# A minibinder for a Prochlorococcus YlxR domain-containing protein

The target is a YlxR domain-containing protein from Prochlorococcus.

Target sequence: MIQQRPVLRICISCRKTYDRKNLLKITKDHKQGIMFHKGMGRSAYICKSNKCYSDSKIKKKLQKALKTFLEPQFIEIFEKEITSYNDYPIEGI

Starting binder: HREMIRELEKLLRFFIDQAKGLSFEDVEEAYENMIMYADMIGDEAIEEGLSEKEVRRHVKDFKRRLRKEFDEWKKKNQ

The predicted pose of the binder on its target:
């Protein structure tokens, strides 16, 4: 039986290809701004992994990818989002 | 140069394969992602000392080829 292909995307941090279901989606929505998992517009994807979340260049990569300025509080909001999906606490980042 | 060219070819092949059977929204998102990654690959190559002129030429060629594939996909899926 031929297996149907999943929708694949590339992680902006590690640059490897994964099933979209296993990635955190970040979207610059025209009306609502930065949204997680939802929204219509430019999107970037990151592995649901502390290694990729902790990428020291993640804000710069996301700003380039989404072609938008990310407000100073973005990091705080981002950290809260990743905690809700990993079920593991963030280790002092 | 050869590593950058291989990565760009992987992006193009990735787009072509992914477009099959996806919605317009999903293909358009993939298209925009490929543009973004091509720019990042080019920037990294320049930072590593490759000729800016040659890198920009390869990235531009990739974008032209990617646009052609997206346009062809749109024709088939309308």
């Amino acid at each position: 039986m031929i297996q149907q292909r999943p929708v694949l995307r590339i992680c902006i941090s590690c640059r490897k290809t994964y099933d979209r279901k296993n990635l955190l989606k970040i979207t610059k929505d025209h009306k609502q701004g930065i949204m997680f998992h939802k929204g219509m517009g430019r999107s970037a994807y990151i592995c649901k992994s502390n290694k990729c979340y902790s990428d020291s260049k993640i804000k710069k990569k996301l700003q380039k990818a989404l072609k938008t300025f990310l407000e100073p509080q973005f990091i705080e909001i981002f950290e809260k989002e990743i905690t809700s999906y990993n079920d593991y606490p963030i280790e002092g980042i | 140069h050869r590593e950058m060219i291989r990565e760009l070819e992987k992006l193009l092949r990735f787009f072509i394969d992914q477009a099959k059977g996806l919605s317009f929204e999903d293909v358009e998102e993939a298209y925009e992602n490929m543009i973004m990654y091509a720019d990042m690959i080019g920037d990294e190559a320049i930072e590593e000392g490759l000729s800016e002129k040659e890198v920009r030429r390869h990235v531009k060629d990739f974008k032209r080829r990617l646009r052609k594939e997206f346009d062809e996909w749109k024709k088939k899926n309308q």

All complex structures here are predicted, and every effect on binding is judged from those models rather than measured.

## Around target I12 and R15

The substitution E7W, in the binder's first helix, is predicted to leave binding about the same. The glutamate only grazes target R15, whereas tryptophan packs against it. Binder Y37 loses its own packing on R15, so one contact may simply replace another. The starting design remains the current lead.

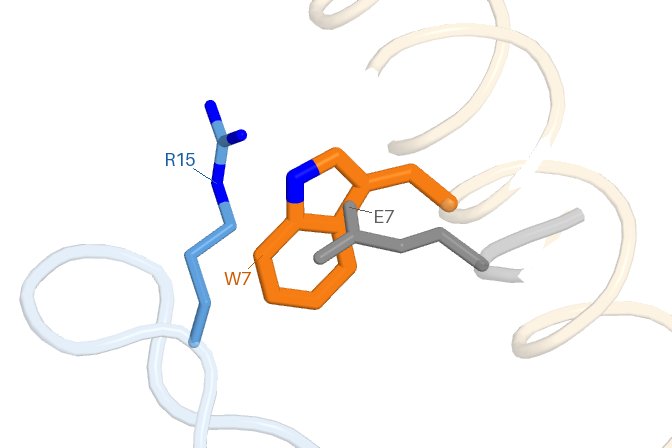
E7W beside target R15, with the old side chain gray, the new one orange and the target blue. In every panel, a dashed line is a polar contact in that particular model; the text follows the consensus of the predictions, so the two can differ.

In the binder's second helix, Y37N is predicted to impair binding and is dropped. Tyrosine hydrogen-bonds to the backbone of target I10 and I12 and packs on both, as well as on R15. The small, polar asparagine retains only the packing on I10. Binder F14 also loses contact with target R9, and binder N33 its hydrogen bond to the target S43 backbone.

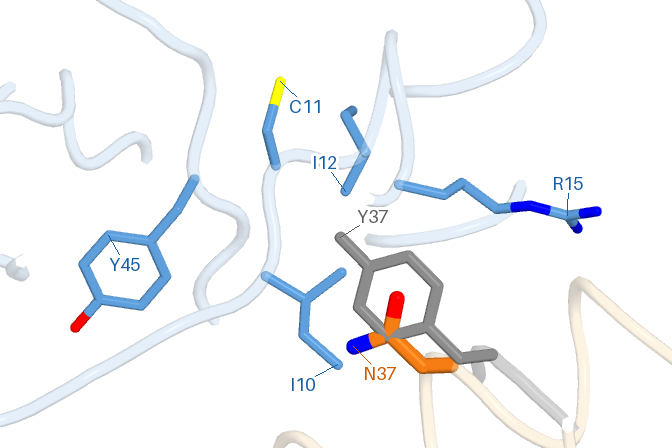
Y37N with target I10, I12 and R15.

At the same position, Y37L is predicted to improve binding, and this mutant becomes the current lead. Leucine also gives up the backbone hydrogen bonds, but it packs on both target I10 and I12. The comparison suggests that a nonpolar fit against these isoleucines matters more than the tyrosine's hydrogen bonding.

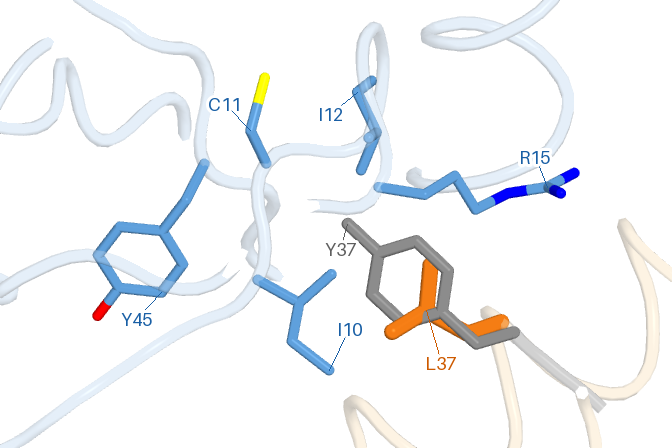
Y37L with target I10, I12 and R15.

## The binder's loop and second helix

Together, K20E, F24L and I35T make little difference to predicted binding and are not kept. In the binder's loop, E20 forms a backbone hydrogen bond to target R5, which the lysine only brushes in the current lead. Binder positions 24 and 35, in the second helix, make no lasting target contact before or after.

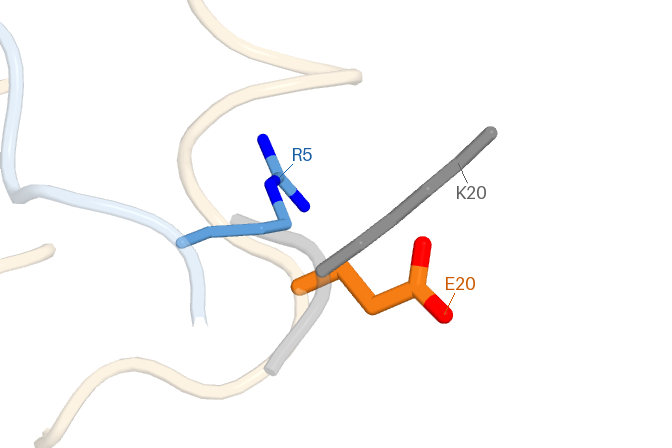
K20E next to target R5.

Shortening a second-helix acid with E29D is predicted to impair binding. The glutamate forms salt bridges with target R9, R20 and K25, hydrogen-bonds to Y45, and packs on R9 and Y45. Aspartate keeps only the R9 bridge and the Y45 hydrogen bond. It carries the same charge but probably lacks the reach to serve the whole basic cluster, and E29 stays.

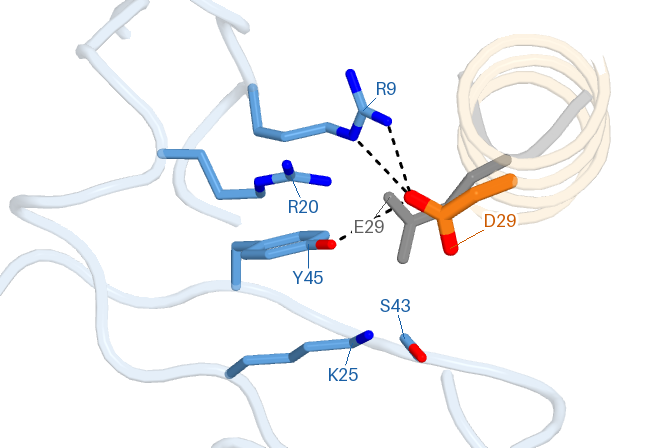
E29D among target R9, R20, K25 and Y45.

Farther along that helix, E47Q leaves predicted binding essentially unchanged and is set aside. The neutral amide loses the salt bridges to target K60 and K64, while binder E29 gains a hydrogen bond to target S43. Ion pairs with flexible surface lysines often contribute little, which may be the case here.

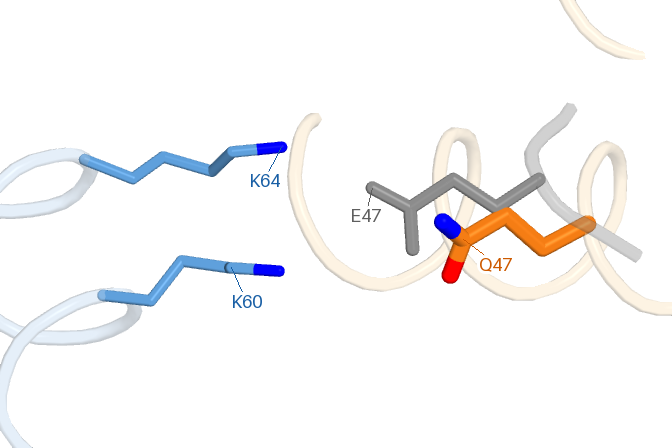
E47Q near target K60 and K64.

The mutant combining K20E, L22Q and N33Q is predicted to bind about as well as the current lead, which stands. In the loop, E20 forms a salt bridge with target R5, and Q22, like leucine, only skims the target. In the second helix, Q33 trades hydrogen bonds with target R9 and the S43 backbone for packing on R9 and I10 and a hydrogen bond to the I10 backbone. Binder E29 loses its bridge to target K25, so gains and losses may cancel.

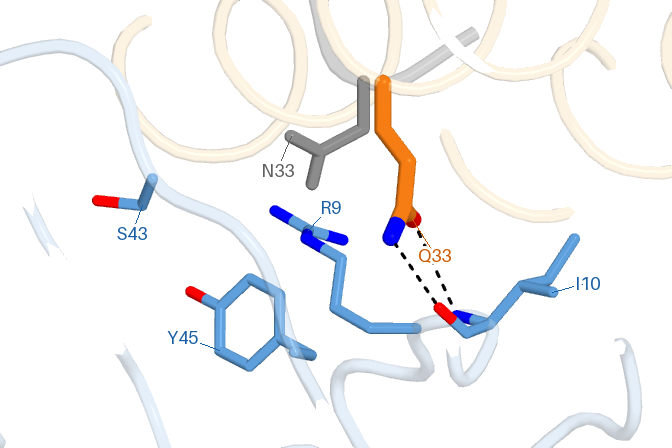
N33Q with target R9, I10 and S43.

## The first helix and the target's N-terminal stretch

Introducing F14M, Q18E and L22V together is predicted to impair binding, so none is retained. In the first helix, M14 keeps the phenylalanine's packing on target L8, I10 and T17 but not R9. E18 gains a salt bridge to R9 while losing the glutamine's packing on target V7 and L8 and its hydrogen bond to the L8 backbone. V22 hardly reaches the target, and binder E47 loses its bridge to target K60. Thinner packing is a plausible cause, though no single substitution can be blamed.

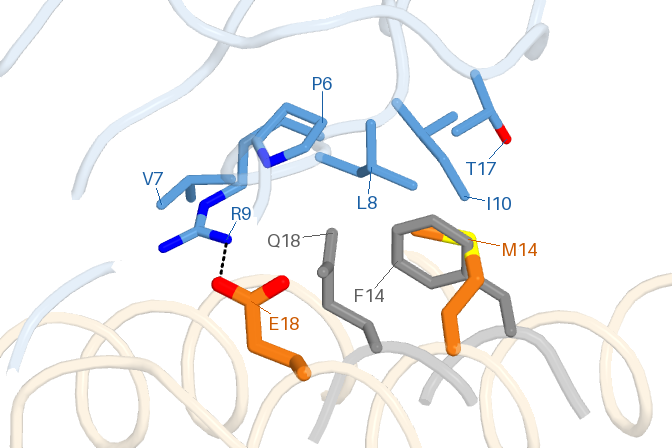
F14M and Q18E along target V7, L8, R9, I10 and T17.

With E7Y, binding is predicted to be impaired, and the glutamate stays. In the current lead, binder E7 forms a salt bridge with target R15, which tyrosine replaces with a hydrogen bond to that residue's backbone. The contacts of binder F14 with target R9 and of binder N33 with the target S43 backbone also disappear. Lost charge alone is an incomplete explanation, since tryptophan is tolerated here in the starting design.

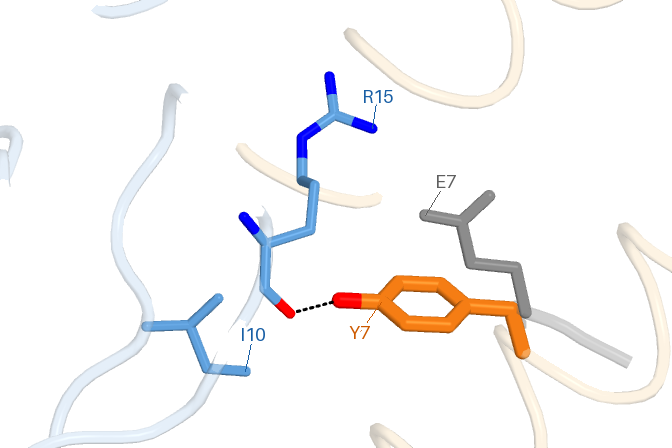
E7Y near target I10 and R15.

The combination of K10R, Q18E and L22R is predicted to improve binding and becomes the current lead. In the first helix, binder R10 hydrogen-bonds to target T17 and the R15 backbone, where lysine has no stable contact. E18 again bridges to target R9, this time preserving the packing and backbone hydrogen bond at L8. In the loop, R22 goes well beyond leucine's glancing contact, packing on target R5 and V7 and hydrogen-bonding to the backbone of R5 and P6.

Both arginines bring positive charge to a basic target, and R22 lies close to the like charge of R5. Their long reach and hydrogen bonding may outweigh that cost, but the credit belongs to the three substitutions as a group.

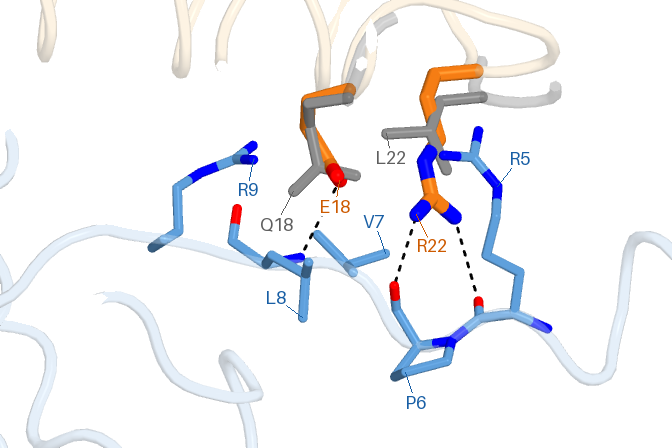
Q18E and L22R along target R5, P6, V7, L8 and R9.

## The second helix, from target K64 to R9

M40L is predicted to improve binding and is carried into the current lead. Methionine packs on target I12 and K61. Leucine keeps both and adds K64, against which binder D43 now also packs. The branched, less flexible side chain probably fits better between the isoleucine and the nonpolar stems of the lysines.

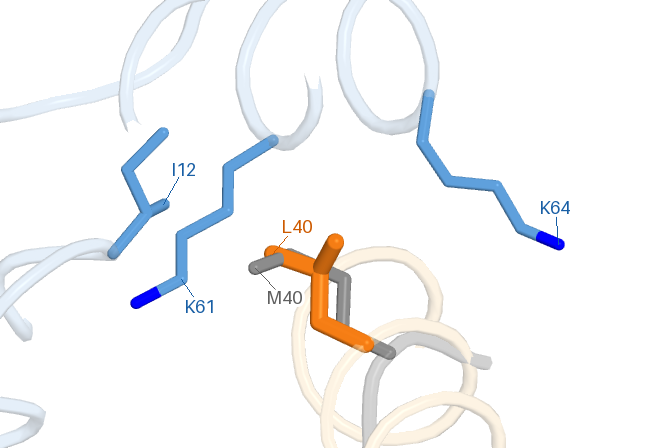
M40L among target I12, K61 and K64.

Predicted binding hardly moves with A30L, which is not adopted. Leucine packs on target R9, which alanine scarcely reaches, but binder F14 loses its packing on that arginine and binder E18 its salt bridge. As around R15, a new contact seems to displace existing ones.

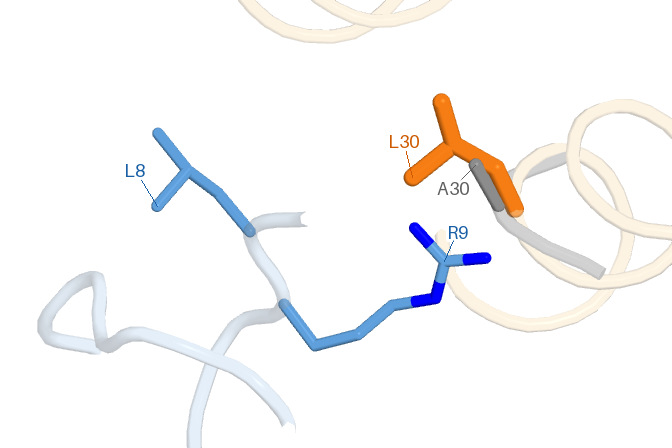
A30L beside target L8 and R9.

The mutant carrying E29D, A30P and L37N is predicted to impair binding and is discarded. D29 loses the bridges to target R20 and K25. N37 packs only on target I10, whereas leucine in the current lead covers I10, I12 and R15. P30 packs on target R9, but proline tends to distort a helix. Binder N33 and M34 gain contacts around target I10, while binder R22 and D26 lose contacts with target R5 and R9, respectively. Several causes are plausible, and they cannot be separated.

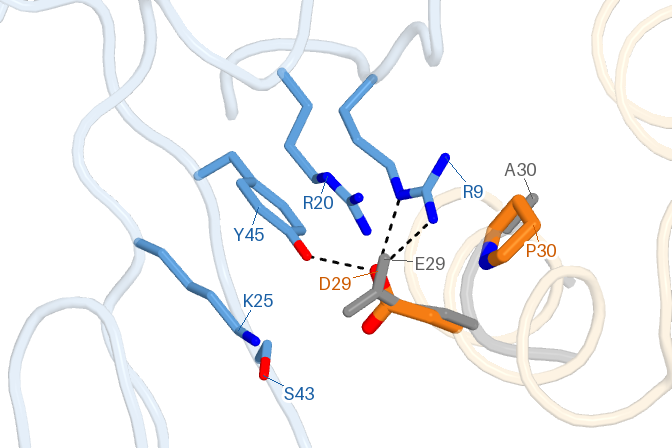
E29D and A30P with target R9, R20, K25 and Y45.

I35S has no clear effect on predicted binding and is left behind. Neither side chain engages the target, which probably explains the tolerance. Its neighbors adjust a little: binder M34 gains packing on target I10, and binder M36 shifts from target S43 to A44.

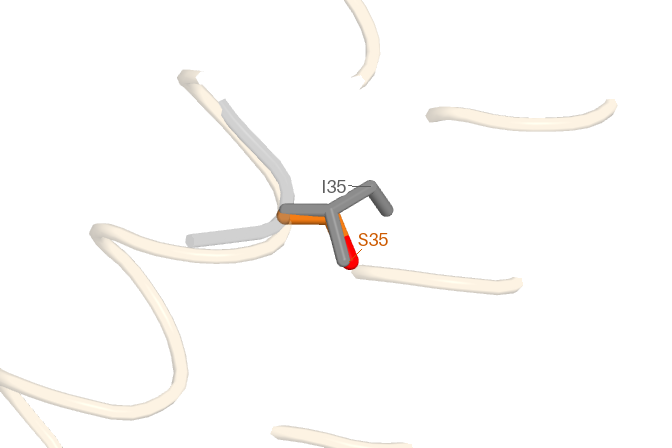
I35S, with no target residue close enough to be drawn.

When A30L is joined by D71R and K74L, predicted binding stays level, and the current lead is unchanged. L30 again packs on target R9 at the expense of binder F14 and E18. Positions 71 and 74, in the binder's third helix, have no persistent target contact with either set of side chains.

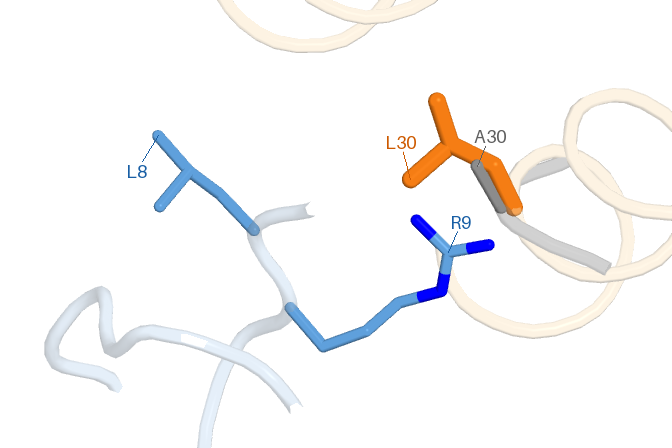
A30L next to target L8 and R9.

Combining E29D, A30L and K74L is predicted to leave binding much as it is, and the mutant is not kept. D29 loses the bridges to target R20 and K25 and the packing on Y45, L30 makes the same trade at target R9, and L74 stays out of contact. The contacts do not explain why E29D, unfavorable alone in an earlier lead, is tolerated here.

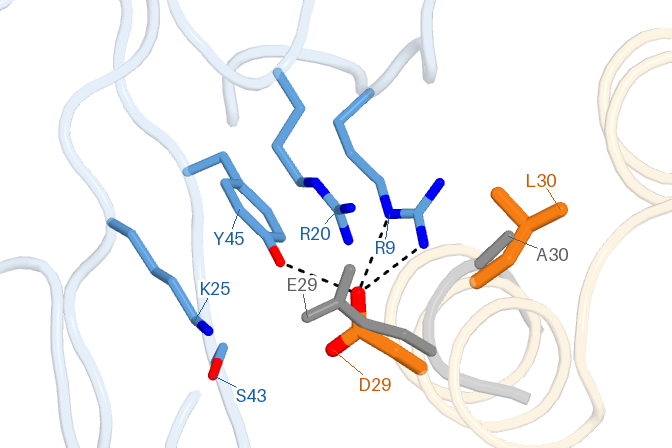
E29D and A30L with target R9, R20, K25 and Y45.

For D43Y, the prediction is impaired binding, so aspartate remains. It both packs on target K64 and forms a salt bridge with it, whereas tyrosine only packs, on K60 and K64. Binder L40 loses contact with target I12 and K64, and binder I41 with target R15, although binder M36 gains target A44. The ring probably disturbs neighboring packing as well as removing an ion pair.

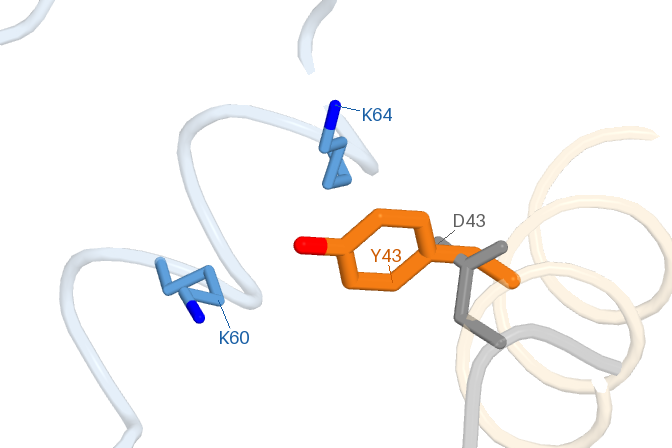
D43Y against target K60 and K64.

Together, L11I, D26W and A30Y are predicted to impair binding severely, and all are rejected. In the current lead, first-helix L11 grazes target I10, A30 grazes target R9, and D26 makes a backbone hydrogen bond to R9 and a salt bridge with target R20. The mutant cannot be placed reliably on the target, so its contacts are unknown. Crowding by two large rings and loss of the acid are possible causes.

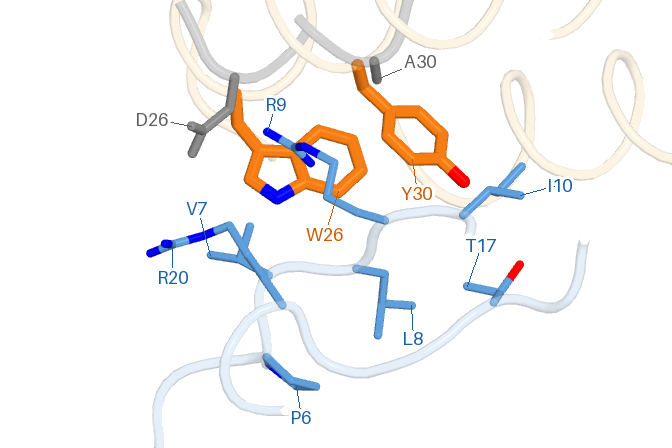
D26W and A30Y near target L8, R9, I10 and R20.

E32N is predicted to be roughly neutral for binding and is not taken forward. The glutamate's salt bridge with target R42 disappears, and asparagine finds no replacement, suggesting that this ion pair contributes little.

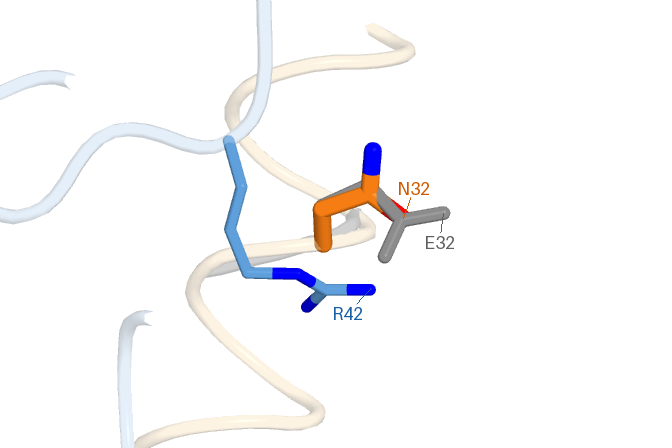
E32N near target R42.

## The whole interface

The best design carries K10R, Q18E, L22R, Y37L and M40L. It is predicted to bind far better than the starting design, and its interface is modelled with confidence.

Final binder: HREMIRELERLLRFFIDEAKGRSFEDVEEAYENMIMLADLIGDEAIEEGLSEKEVRRHVKDFKRRLRKEFDEWKKKNQ

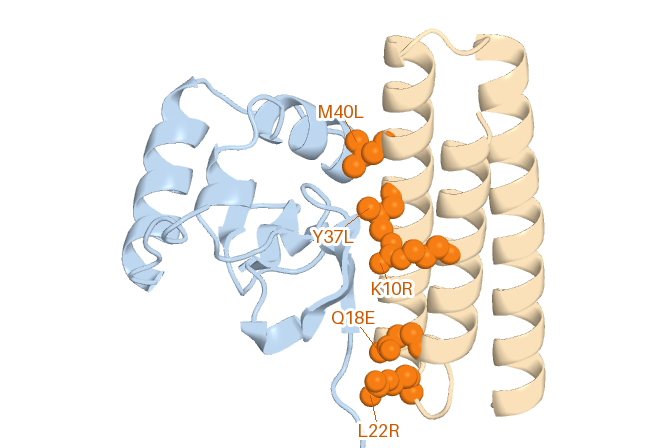
The final complex, with the target pale blue, the binder pale orange and side chains that differ from the start as orange spheres.

Against this basic target, the predictions favor a compact nonpolar center flanked by acids. Leucines suit binder positions 37 and 40, covering target I10 and I12 and the stems of nearby basic side chains. F14 lies across target L8, R9, I10 and T17, though its role is never tested alone. Binder R10, E18 and R22 are favored as a set, supplying hydrogen bonds to the target's backbone and a salt bridge to R9.

Among the binder's acids, the predictions support glutamate at 29 for reaching target R9, R20 and K25, with some dependence on context, and aspartate at 43 for target K64. D26, paired with target R20, is prudent to keep. The bridges from binder E32 and E47 appear individually dispensable, and binder positions 24, 35, 71 and 74 tolerate the changes tried.

The models disfavor asparagine at binder position 37, tyrosine at 7 or 43, and the combination that puts large aromatics at 26 and 30. Extra bulk against target R9 or R15 brings no predicted gain where it displaces contacts the binder already makes.